Antibody Fv variants against a CFEM domain protein

The target was the extracellular membrane protein CFEM domain-containing protein from sordariomyceta, possibly a single domain of it.

Target sequence: MKFMYLGLLLSATTAYACGDNAYRCKNPDKSVAQMWEVTHKICNNLKEDDCYCSHWAEYYCDPYGDNIQKFKDACVNEGDNWYWNEC

Starting Fv, numbered sequentially along each chain: VH: EVQLVESGGGLVKPGGSLRLSCAASGFDLDFYAMHWVRQTPEKRLEWVATIGKNPSRTMFPDSVKGRFTISRDNAKNSLYLQMNSLRAEDTAVYYCARGLPNPDPPNIFVMAVWGQGTTVTVSS VL: DIVMTQTPLSLSVTPGQPASISCKSSQRLDIINGDNFLNWYLQKPGQSPQLLIYYATNRESGVPDRFSGSGSGTDFTLKISRVEAEDVGVYYCMQHLQVPLTFGGGTKVEIK

A model of the two together, with the target as the first chain:
Amino acid sequence: MKFMYLGLLLSATTAYACGDNAYRCKNPDKSVAQMWEVTHKICNNLKEDDCYCSHWAEYYCDPYGDNIQKFKDACVNEGDNWYWNEC
Amino acid sequence: EVQLVESGGGLVKPGGSLRLSCAASGFDLDFYAMHWVRQTPEKRLEWVATIGKNPSRTMFPDSVKGRFTISRDNAKNSLYLQMNSLRAEDTAVYYCARGLPNPDPPNIFVMAVWGQGTTVTVSS
Amino acid sequence: DIVMTQTPLSLSVTPGQPASISCKSSQRLDIINGDNFLNWYLQKPGQSPQLLIYYATNRESGVPDRFSGSGSGTDFTLKISRVEAEDVGVYYCMQHLQVPLTFGGGTKVEIK
């Protein structure tokens, strides 16, 4: 069993920290790894940066401008039960 | 062939400014975060700047924050470092670097491809 | 800041013999998801740094399998199973868990 030690990271800037408008794709039928694979694919196709969301302890995409809505749409377009959430 | 070529180094007096360029070839800069790393005369490596695929996502150590800016021009496939208020301790070889295409775990800071460097000397 | 400490500072090796380089971080590098945010670089004489190992154990494409990375948390090791003349240079570890990104002081490897 691993312990996430996020308390020390809050006192220093993490290399991966998300901005205020970070999103990931979600599907309740998929593993964390499967959801990340989809999030990462869409993020890379939009030429956007990965980031780490300390609130949810998960990797997110940090899109900007018009790419925010494009990311959300792409998550939903992955298929049934796909949606997105905000960091 | 994937290649990064730095230019713009030179001799500058303290308080002066220089602009470094990094020209990329063999790949599309758009898909990568980009970095500047410097090597001191004592051969220590120091991270200097990062710019994300989003050009507003920039990061600097405290030693250069407020003095250096990083920018990218994806149309020219080029990365830039503007260095102002230069000090003797900024004397170094400056390298640009590119990340891995698909890092696992996700991390823009795996610096896989490096240029040959350009020398900056800050001296009276 | 995370301080990266390398030992030894220099290493003289007979060709064909193993070499081992230690890198210790002042904080754990595995606290986000269990992966270790630690890279190894080699700078050969007159060249720029080149990536050898990323995430403590993964060899970059084209790096010979005589190079291996190991360790976790705060203690990391780069091993060269049989040192060759082309392995001469300075080896650096780097943490990329948090800003500022920090390098170890380097370990010079030379042939005796």
């Amino acid at each position: 069993m691993k312990f996430m030690y996020l308390g020390l990271l809050l006192s220093a800037t993490t290399a991966y920290a998300c901005g205020d408008n970070a999103y990931r794709c979600k599907n309740p039928d998929k593993s964390v790894a499967q959801m990340w694979e989809v999030t990462h694919k869409i993020c890379n196709n939009l030429k956007e940066d990965d980031c780490y969301c300390s609130h949810w302890a998960e990797y997110y995409c940090d899109p900007y401008g018009d790419n925010i809505q494009k990311f959300k749409d792409a998550c939903v377009n992955e298929g049934d039960n796909w949606y997105w959430n905000e960091c | 062939e994937v290649q990064l070529v730095e230019s713009g180094g030179g001799l500058v007096k303290p308080g002066g400014s220089l602009r470094l360029s990094c020209a990329a070839s063999g790949f599309d800069l758009d898909f990568y975060a980009m970095h500047w790393v410097r090597q001191t005369p004592e051969k220590r490596l120091e991270w200097v700047a990062t710019i994300g695929k989003n050009p507003s996502r920039t990061m600097f150590p405290d030693s250069v924050k407020g003095r250096f800016t990083i920018s990218r021009d994806n149309a020219k496939n080029s990365l830039y470092l503007q260095m102002n208020s230069l000090r003797a301790e900024d004397t170094a070889v400056y390298y640009c670097a590119r990340g891995l295409p698909n890092p696992d775990p996700p991390n823009i800071f795996v610096m896989a491809v490096w240029g040959q460097g350009t020398t900056v000397t800050v001296s009276s | 800041d995370i301080v990266m400490t390398q030992t030894p500072l220099s290493l003289s090796v007979t060709p064909g013999q193993p070499a081992s380089i230690s890198c210790k971080s002042s904080q754990r590098l595995d606290i986000i998801n269990g992966d270790n945010f630690l890279n190894w670089y080699l700078q050969k004489p007159g060249q720029s740094p080149q990536l050898l190992i990323y995430y403590a154990t993964n060899r970059e494409s084209g790096v010979p399998d005589r190079f291996s990375g190991s360790g976790s948390g705060t203690d990391f090791t780069l091993k060269i199973s049989r040192v060759e003349a082309e392995d001469v240079g300075v080896y650096y570890c780097m943490q990329h868990l948090q800003v500022p990104l920090t390098f170890g002081g380097g370990t010079k490897v030379e042939i005796k």

All structures and binding outcomes here are predictions, and none was tested by experiment.

Round 1 changed heavy-chain Asn54 to Gln, Pro55 to Ala and Arg57 to Thr, and was predicted to weaken binding greatly. In the starting template, Asn54 had hydrogen-bonded through its backbone to target Asp49 and rested against target Tyr64, while Arg57 had engaged target Asp49 and the Asp50 backbone. Pro55 had no steady contact, though it may have shaped this CDR-H2 loop. The variant could not be placed reliably, and no single mutation could be blamed.

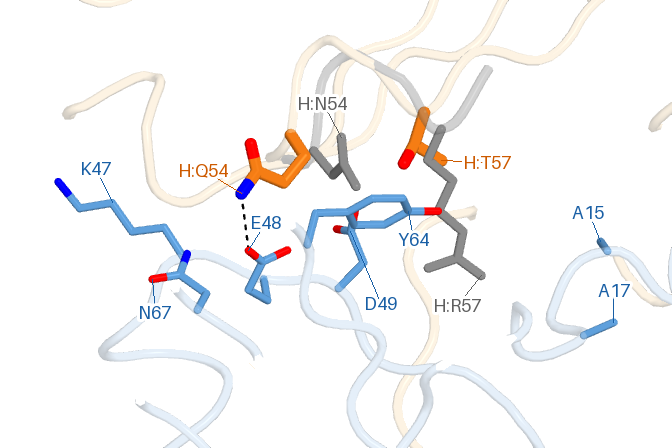
Heavy-chain Asn54 to Gln and Arg57 to Thr, with old side chains gray, new ones orange, and target residues including Asp49 and Tyr64 blue. Throughout, dashed lines are the polar contacts of just the one model drawn; only those that persist from model to model count as bonds in the text.

Round 2 combined heavy-chain Asn54 to Phe and Pro55 to Thr with light-chain Ile32 to Leu. A much weaker binder was expected. The mutations altered the same loop, along with a light-chain side chain that had lain against target Tyr52. No dependable binding mode emerged to separate their effects.

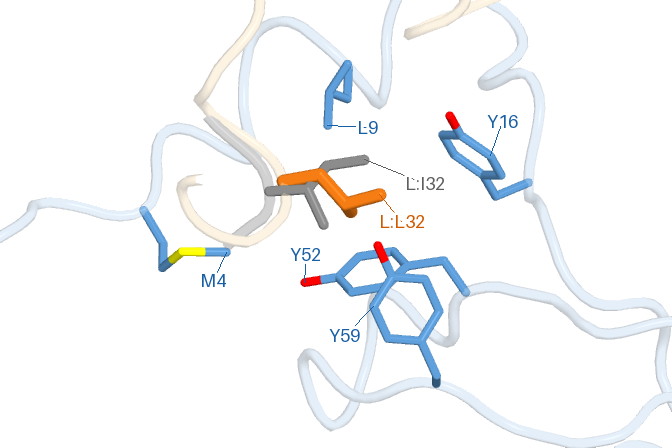
Light-chain Ile32 to Leu, overlaid on the template's pose near target Tyr16, Tyr52 and Tyr59.

In round 3, heavy-chain Lys53 to Asp and light-chain Tyr55 to Glu were predicted to weaken binding sharply. Lys53 had stretched along target Lys47, Glu48 and Asp49, hydrogen-bonding to the latter two and to target Asn44, whereas Tyr55 had only grazed target Tyr16. The new placement was uncertain, but a short acidic side chain beside two target acids was a plausible cause.

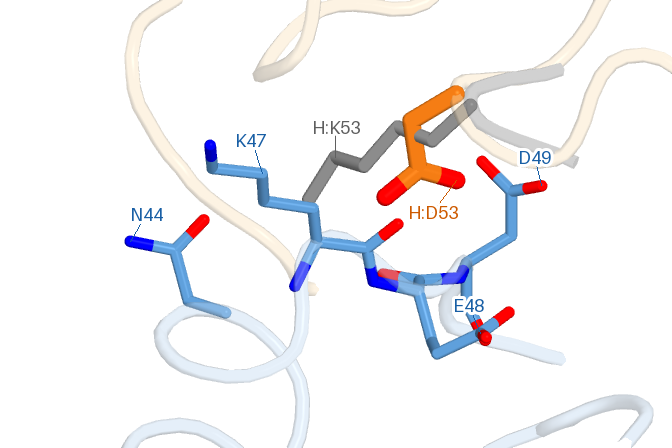
Heavy-chain Lys53 to Asp, overlaid on the template's pose near target Asn44, Lys47, Glu48 and Asp49.

Round 4 introduced heavy-chain Phe31 to Asp and Asp104 to Tyr, which together were predicted to strengthen binding. Phe31 had simply leaned on target Lys47, while Asp31 formed a salt bridge with it and a hydrogen bond to target Asn44. Tyr104 reached target Trp36 and Tyr59, where Asp104 had made no lasting contact. Heavy-chain Asn54 also gained hydrogen bonds to target Lys47 and Glu48. Charge pairing, aromatic packing or both may have helped, and this variant became the template.

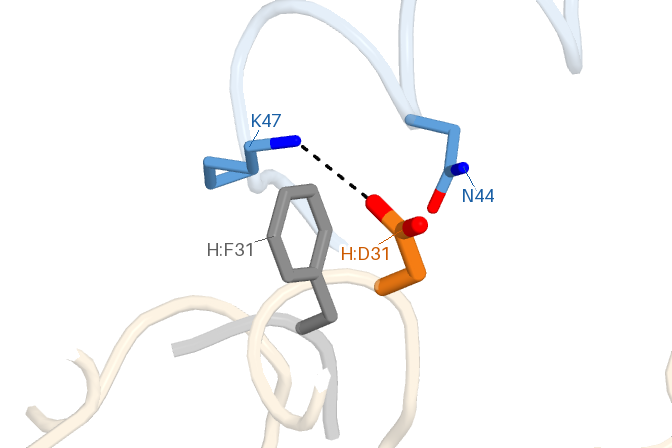
Heavy-chain Phe31 to Asp beside target Asn44 and Lys47.

Round 5 paired heavy-chain Asn54 to Tyr with light-chain Asn33 to Asp, and the result was expected to bind far more weakly. Asn54 had hydrogen-bonded to target Lys47, Glu48 and Asp49, and Asn33 to target Tyr59. The variant had no trustworthy pose, so crowding by the new ring and a poorly accommodated charge both remained possible.

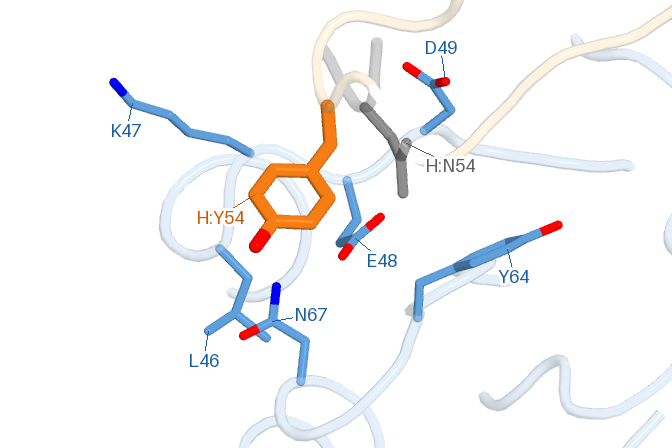
Heavy-chain Asn54 to Tyr near target Lys47, Glu48, Asp49 and Tyr64.

Round 6 tried heavy-chain Asn54 to Tyr and Pro105 to Phe with light-chain His96 to Asn. Predicted binding fell steeply. Besides the Asn54 bonds, this put at risk a hydrogen bond from His96 to target Tyr16 and a glancing contact from Pro105 to target Tyr59. The modelled complex was too uncertain to show which mattered.

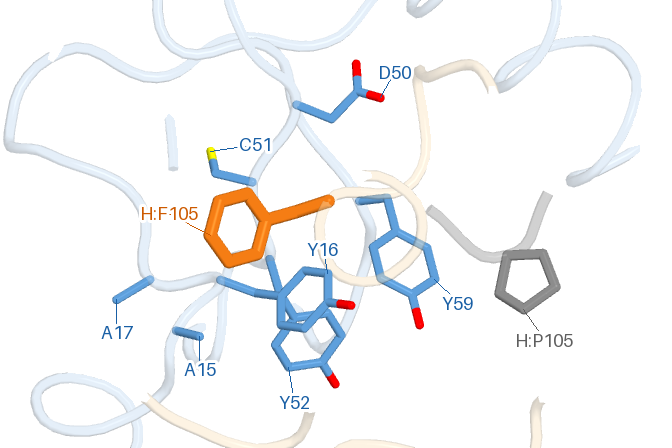
Heavy-chain Pro105 to Phe, overlaid on the template's pose near target Tyr16, Asp50 and Tyr59.

Round 7 made heavy-chain Tyr104 to Val, light-chain Ile32 to Asn and light-chain Leu97 to Gln, and was predicted to weaken binding. Val104 lost the contacts with target Trp36 and Tyr59. Both light-chain positions let go of target Thr14, although Asn32 still met target Tyr52 and Gln97 kept the backbone bond to target Ala15. Heavy-chain Asp31 also parted from target Asn44. Any of these losses could have contributed, and the template stayed unchanged.

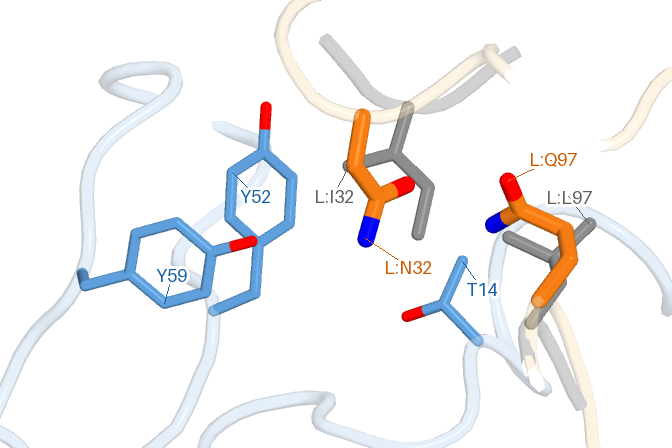
Light-chain Ile32 to Asn and Leu97 to Gln near target Thr14, Tyr52 and Tyr59.

Round 8 brought heavy-chain Asn54 to Gly and Ile108 to Val together with light-chain Asp35 to Met. This was expected to be a stronger binder, and it became the template. Gly54 kept the backbone bonds to target Lys47 and Asp49 but gave up the bond to target Glu48, and heavy-chain Ser56 settled against target Tyr64. Val108 lost a contact with target Asp50, Met35 lost a faint one with target Tyr59, and heavy-chain Asp30 lost its salt bridge to target Lys47. The contacts did not readily explain the gain, though glycine may have eased strain in the loop.

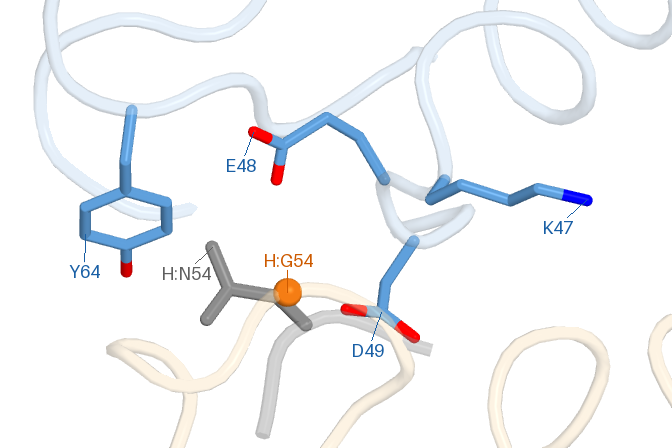
Heavy-chain Asn54 to Gly beside target Lys47, Glu48, Asp49 and Tyr64.

Round 9 tested heavy-chain Tyr104 to Val alone. It was predicted to strengthen binding and was carried forward. The tyrosine had lain against target Trp36 and Tyr59, while the valine only brushed target His40, so direct contacts did not account for the result. In the new template, heavy-chain Pro105 sat against both aromatic residues, and a smaller neighbour may have suited it. The setback in round 7 therefore probably came from the light-chain mutations or the different background.

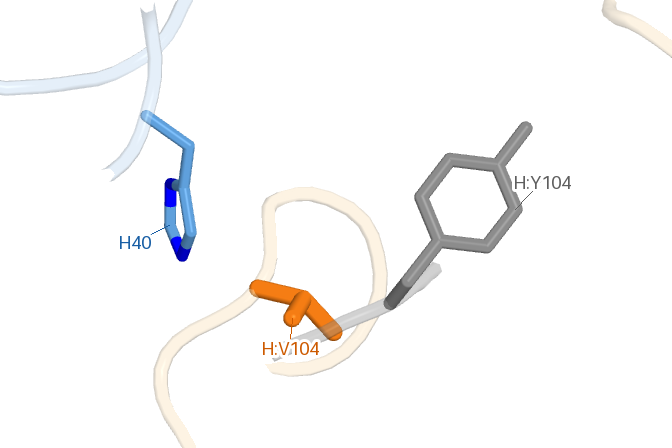
Heavy-chain Tyr104 to Val near target His40, with the old binder overlaid on the new pose.

In round 10, heavy-chain Ser56 to Gly was predicted to weaken binding markedly. The serine's contact with target Tyr64 all but vanished, and light-chain Val99 lost its backbone bond to target Thr13. A second glycine so near heavy-chain Gly54 may also have left the loop too flexible.

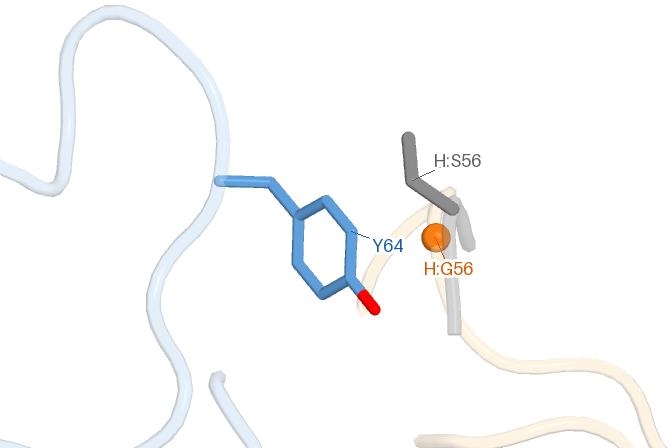
Heavy-chain Ser56 to Gly beside target Tyr64.

Round 11 changed heavy-chain Lys53 to Ala and Phe109 to Met, giving what was expected to be a far weaker binder. Alanine lacked the reach that Lys53 had used around target Asn44 and Glu48, and methionine replaced a ring that had covered target Ala15 and Tyr16. No convincing pose was found, and either loss could have been responsible.

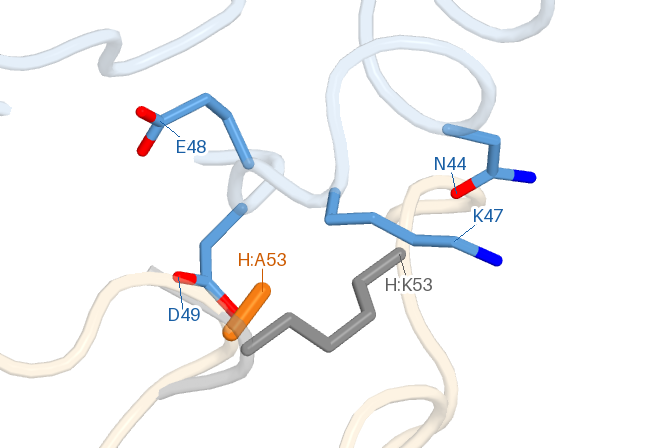
Heavy-chain Lys53 to Ala, overlaid on the template's pose near target Asn44, Lys47, Glu48 and Asp49.

Round 12 combined heavy-chain Phe109 to Val with light-chain Ile32 to Phe. Binding was predicted to weaken substantially. Val109 lost target Tyr16 and scarcely reached target Ala15. Phe32 kept target Tyr52 and added Tyr16 and Tyr59, but light-chain Leu97 lost its bond to target Thr14. The new ring apparently could not make up for the missing one, or was itself disruptive.

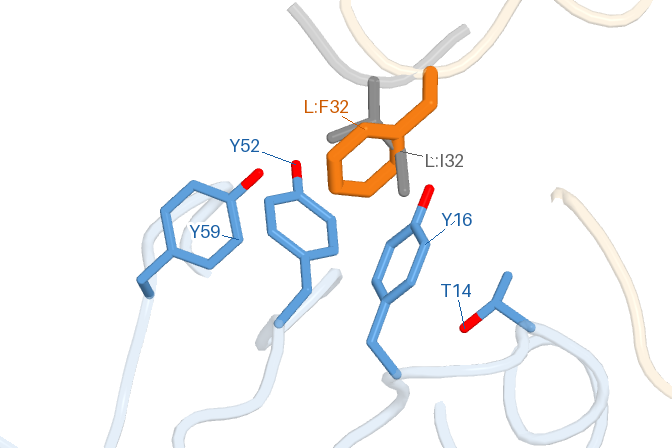
Light-chain Ile32 to Phe among target Thr14, Tyr16, Tyr52 and Tyr59.

For round 13, heavy-chain Gly54 to Ala joined light-chain Ile32 to Pro and Leu97 to Gly, and a much weaker binder was expected. Ala54 touched target Tyr64 but lost the backbone bond to target Lys47. Pro32 drew back from target Tyr52, and Gly97 no longer bonded to target Thr14. Since all three mutations changed backbone flexibility, altered loop shapes were a reasonable explanation.

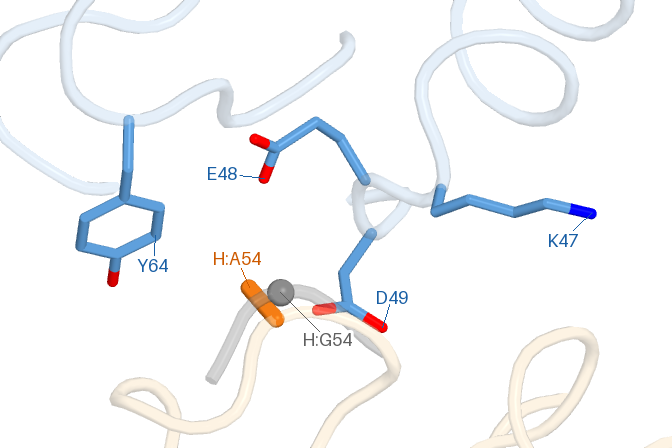
Heavy-chain Gly54 to Ala beside target Lys47, Glu48, Asp49 and Tyr64.

Round 14, heavy-chain Pro105 to Arg, was predicted to weaken binding severely. The proline had nestled against target Trp36, Asp50 and Tyr59, whereas arginine found no stable partner. Heavy-chain Pro106 picked up packing with target Tyr16 and Tyr59, evidently too little to compensate. A compact ring seemed to suit this largely aromatic patch better than a long, charged chain.

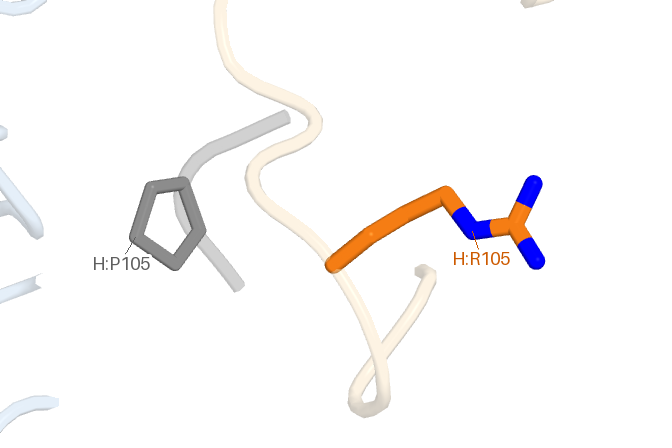
Heavy-chain Pro105 to Arg, with the old binder overlaid on the new pose and no target residue near enough to draw.

Round 15 made heavy-chain Pro105 to Gly and light-chain Val99 to Ile, with a large predicted loss of binding. Gly105 retained none of the proline's contacts. Ile99 still met target Ala15 but lost the backbone bond to target Thr13, and heavy-chain Gly54 lost its bond to target Lys47. Removing the proline may have been enough, so the effect of Ile99 remained unresolved.

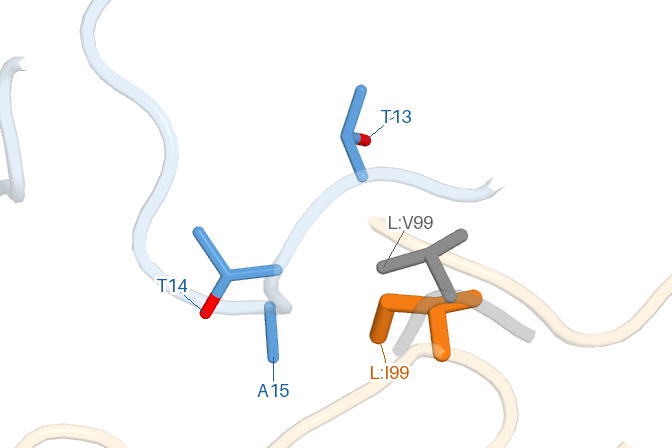
Light-chain Val99 to Ile beside target Thr13, Thr14 and Ala15.

Round 16 changed heavy-chain Pro105 to Ile, and this variant was expected to be a far weaker binder. Although hydrophobic, isoleucine did not hold target Trp36, Asp50 or Tyr59. Heavy-chain Asp30 regained its salt bridge to target Lys47, while heavy-chain Gly54 lost its bond to that residue. With the arginine and glycine variants, this suggested that proline's shape and backbone restraint mattered more than hydrophobicity alone.

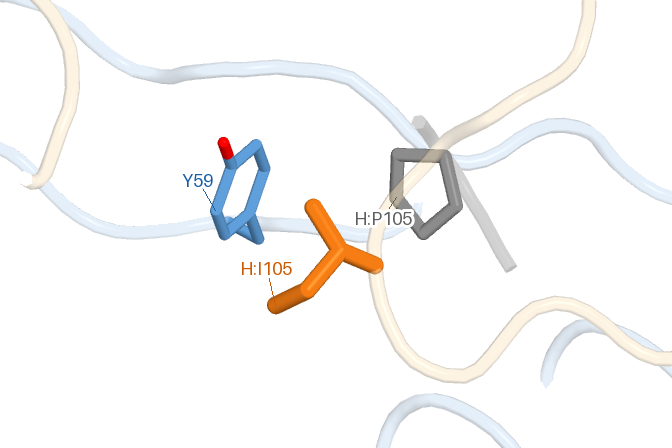
Heavy-chain Pro105 to Ile near target Tyr59, with the old binder overlaid on the new pose.

The best design was the template from round 9, predicted to bind far more strongly than the start, with a confidently modelled interface. It carried heavy-chain Phe31 to Asp, Asn54 to Gly, Asp104 to Val and Ile108 to Val, plus light-chain Asp35 to Met.

Final sequence: VH: EVQLVESGGGLVKPGGSLRLSCAASGFDLDDYAMHWVRQTPEKRLEWVATIGKGPSRTMFPDSVKGRFTISRDNAKNSLYLQMNSLRAEDTAVYYCARGLPNPVPPNVFVMAVWGQGTTVTVSS VL: DIVMTQTPLSLSVTPGQPASISCKSSQRLDIINGMNFLNWYLQKPGQSPQLLIYYATNRESGVPDRFSGSGSGTDFTLKISRVEAEDVGVYYCMQHLQVPLTFGGGTKVEIK

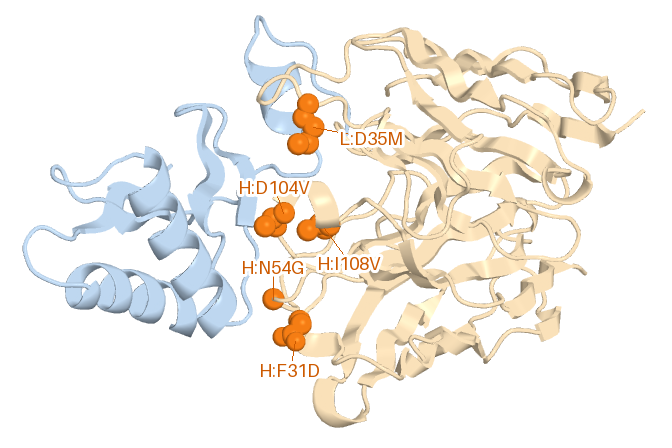
The final complex, with the target pale blue, the binder pale orange and side chains that differ from the start as orange spheres.

Along target Lys47 to Asp49, the predictions favored an acid at heavy-chain 31, the long, basic heavy-chain Lys53, and glycine at heavy-chain 54 bonding through its backbone, although none was tested alone. Nearby, heavy-chain Ser56 supplied a small side chain for target Tyr64, and heavy-chain Arg57 paired with target Asp62. At target Trp36 and Tyr59, single mutations supported proline at heavy-chain 105, with valine preferred to tyrosine just before it.

Around target Thr13 to Tyr16, the favored design used the rings of heavy-chain Phe109 and light-chain Phe37, a hydrogen bond from light-chain His96, and backbone bonds from light-chain Leu97 and Val99, while light-chain Ile32 covered target Tyr52. In the heavy chain, the predictions argued most directly against replacing Pro105 or reducing Ser56 to glycine. On the less direct evidence of combined mutations, they also disfavored shortening Lys53, adding bulk at position 54 and removing the ring at position 109.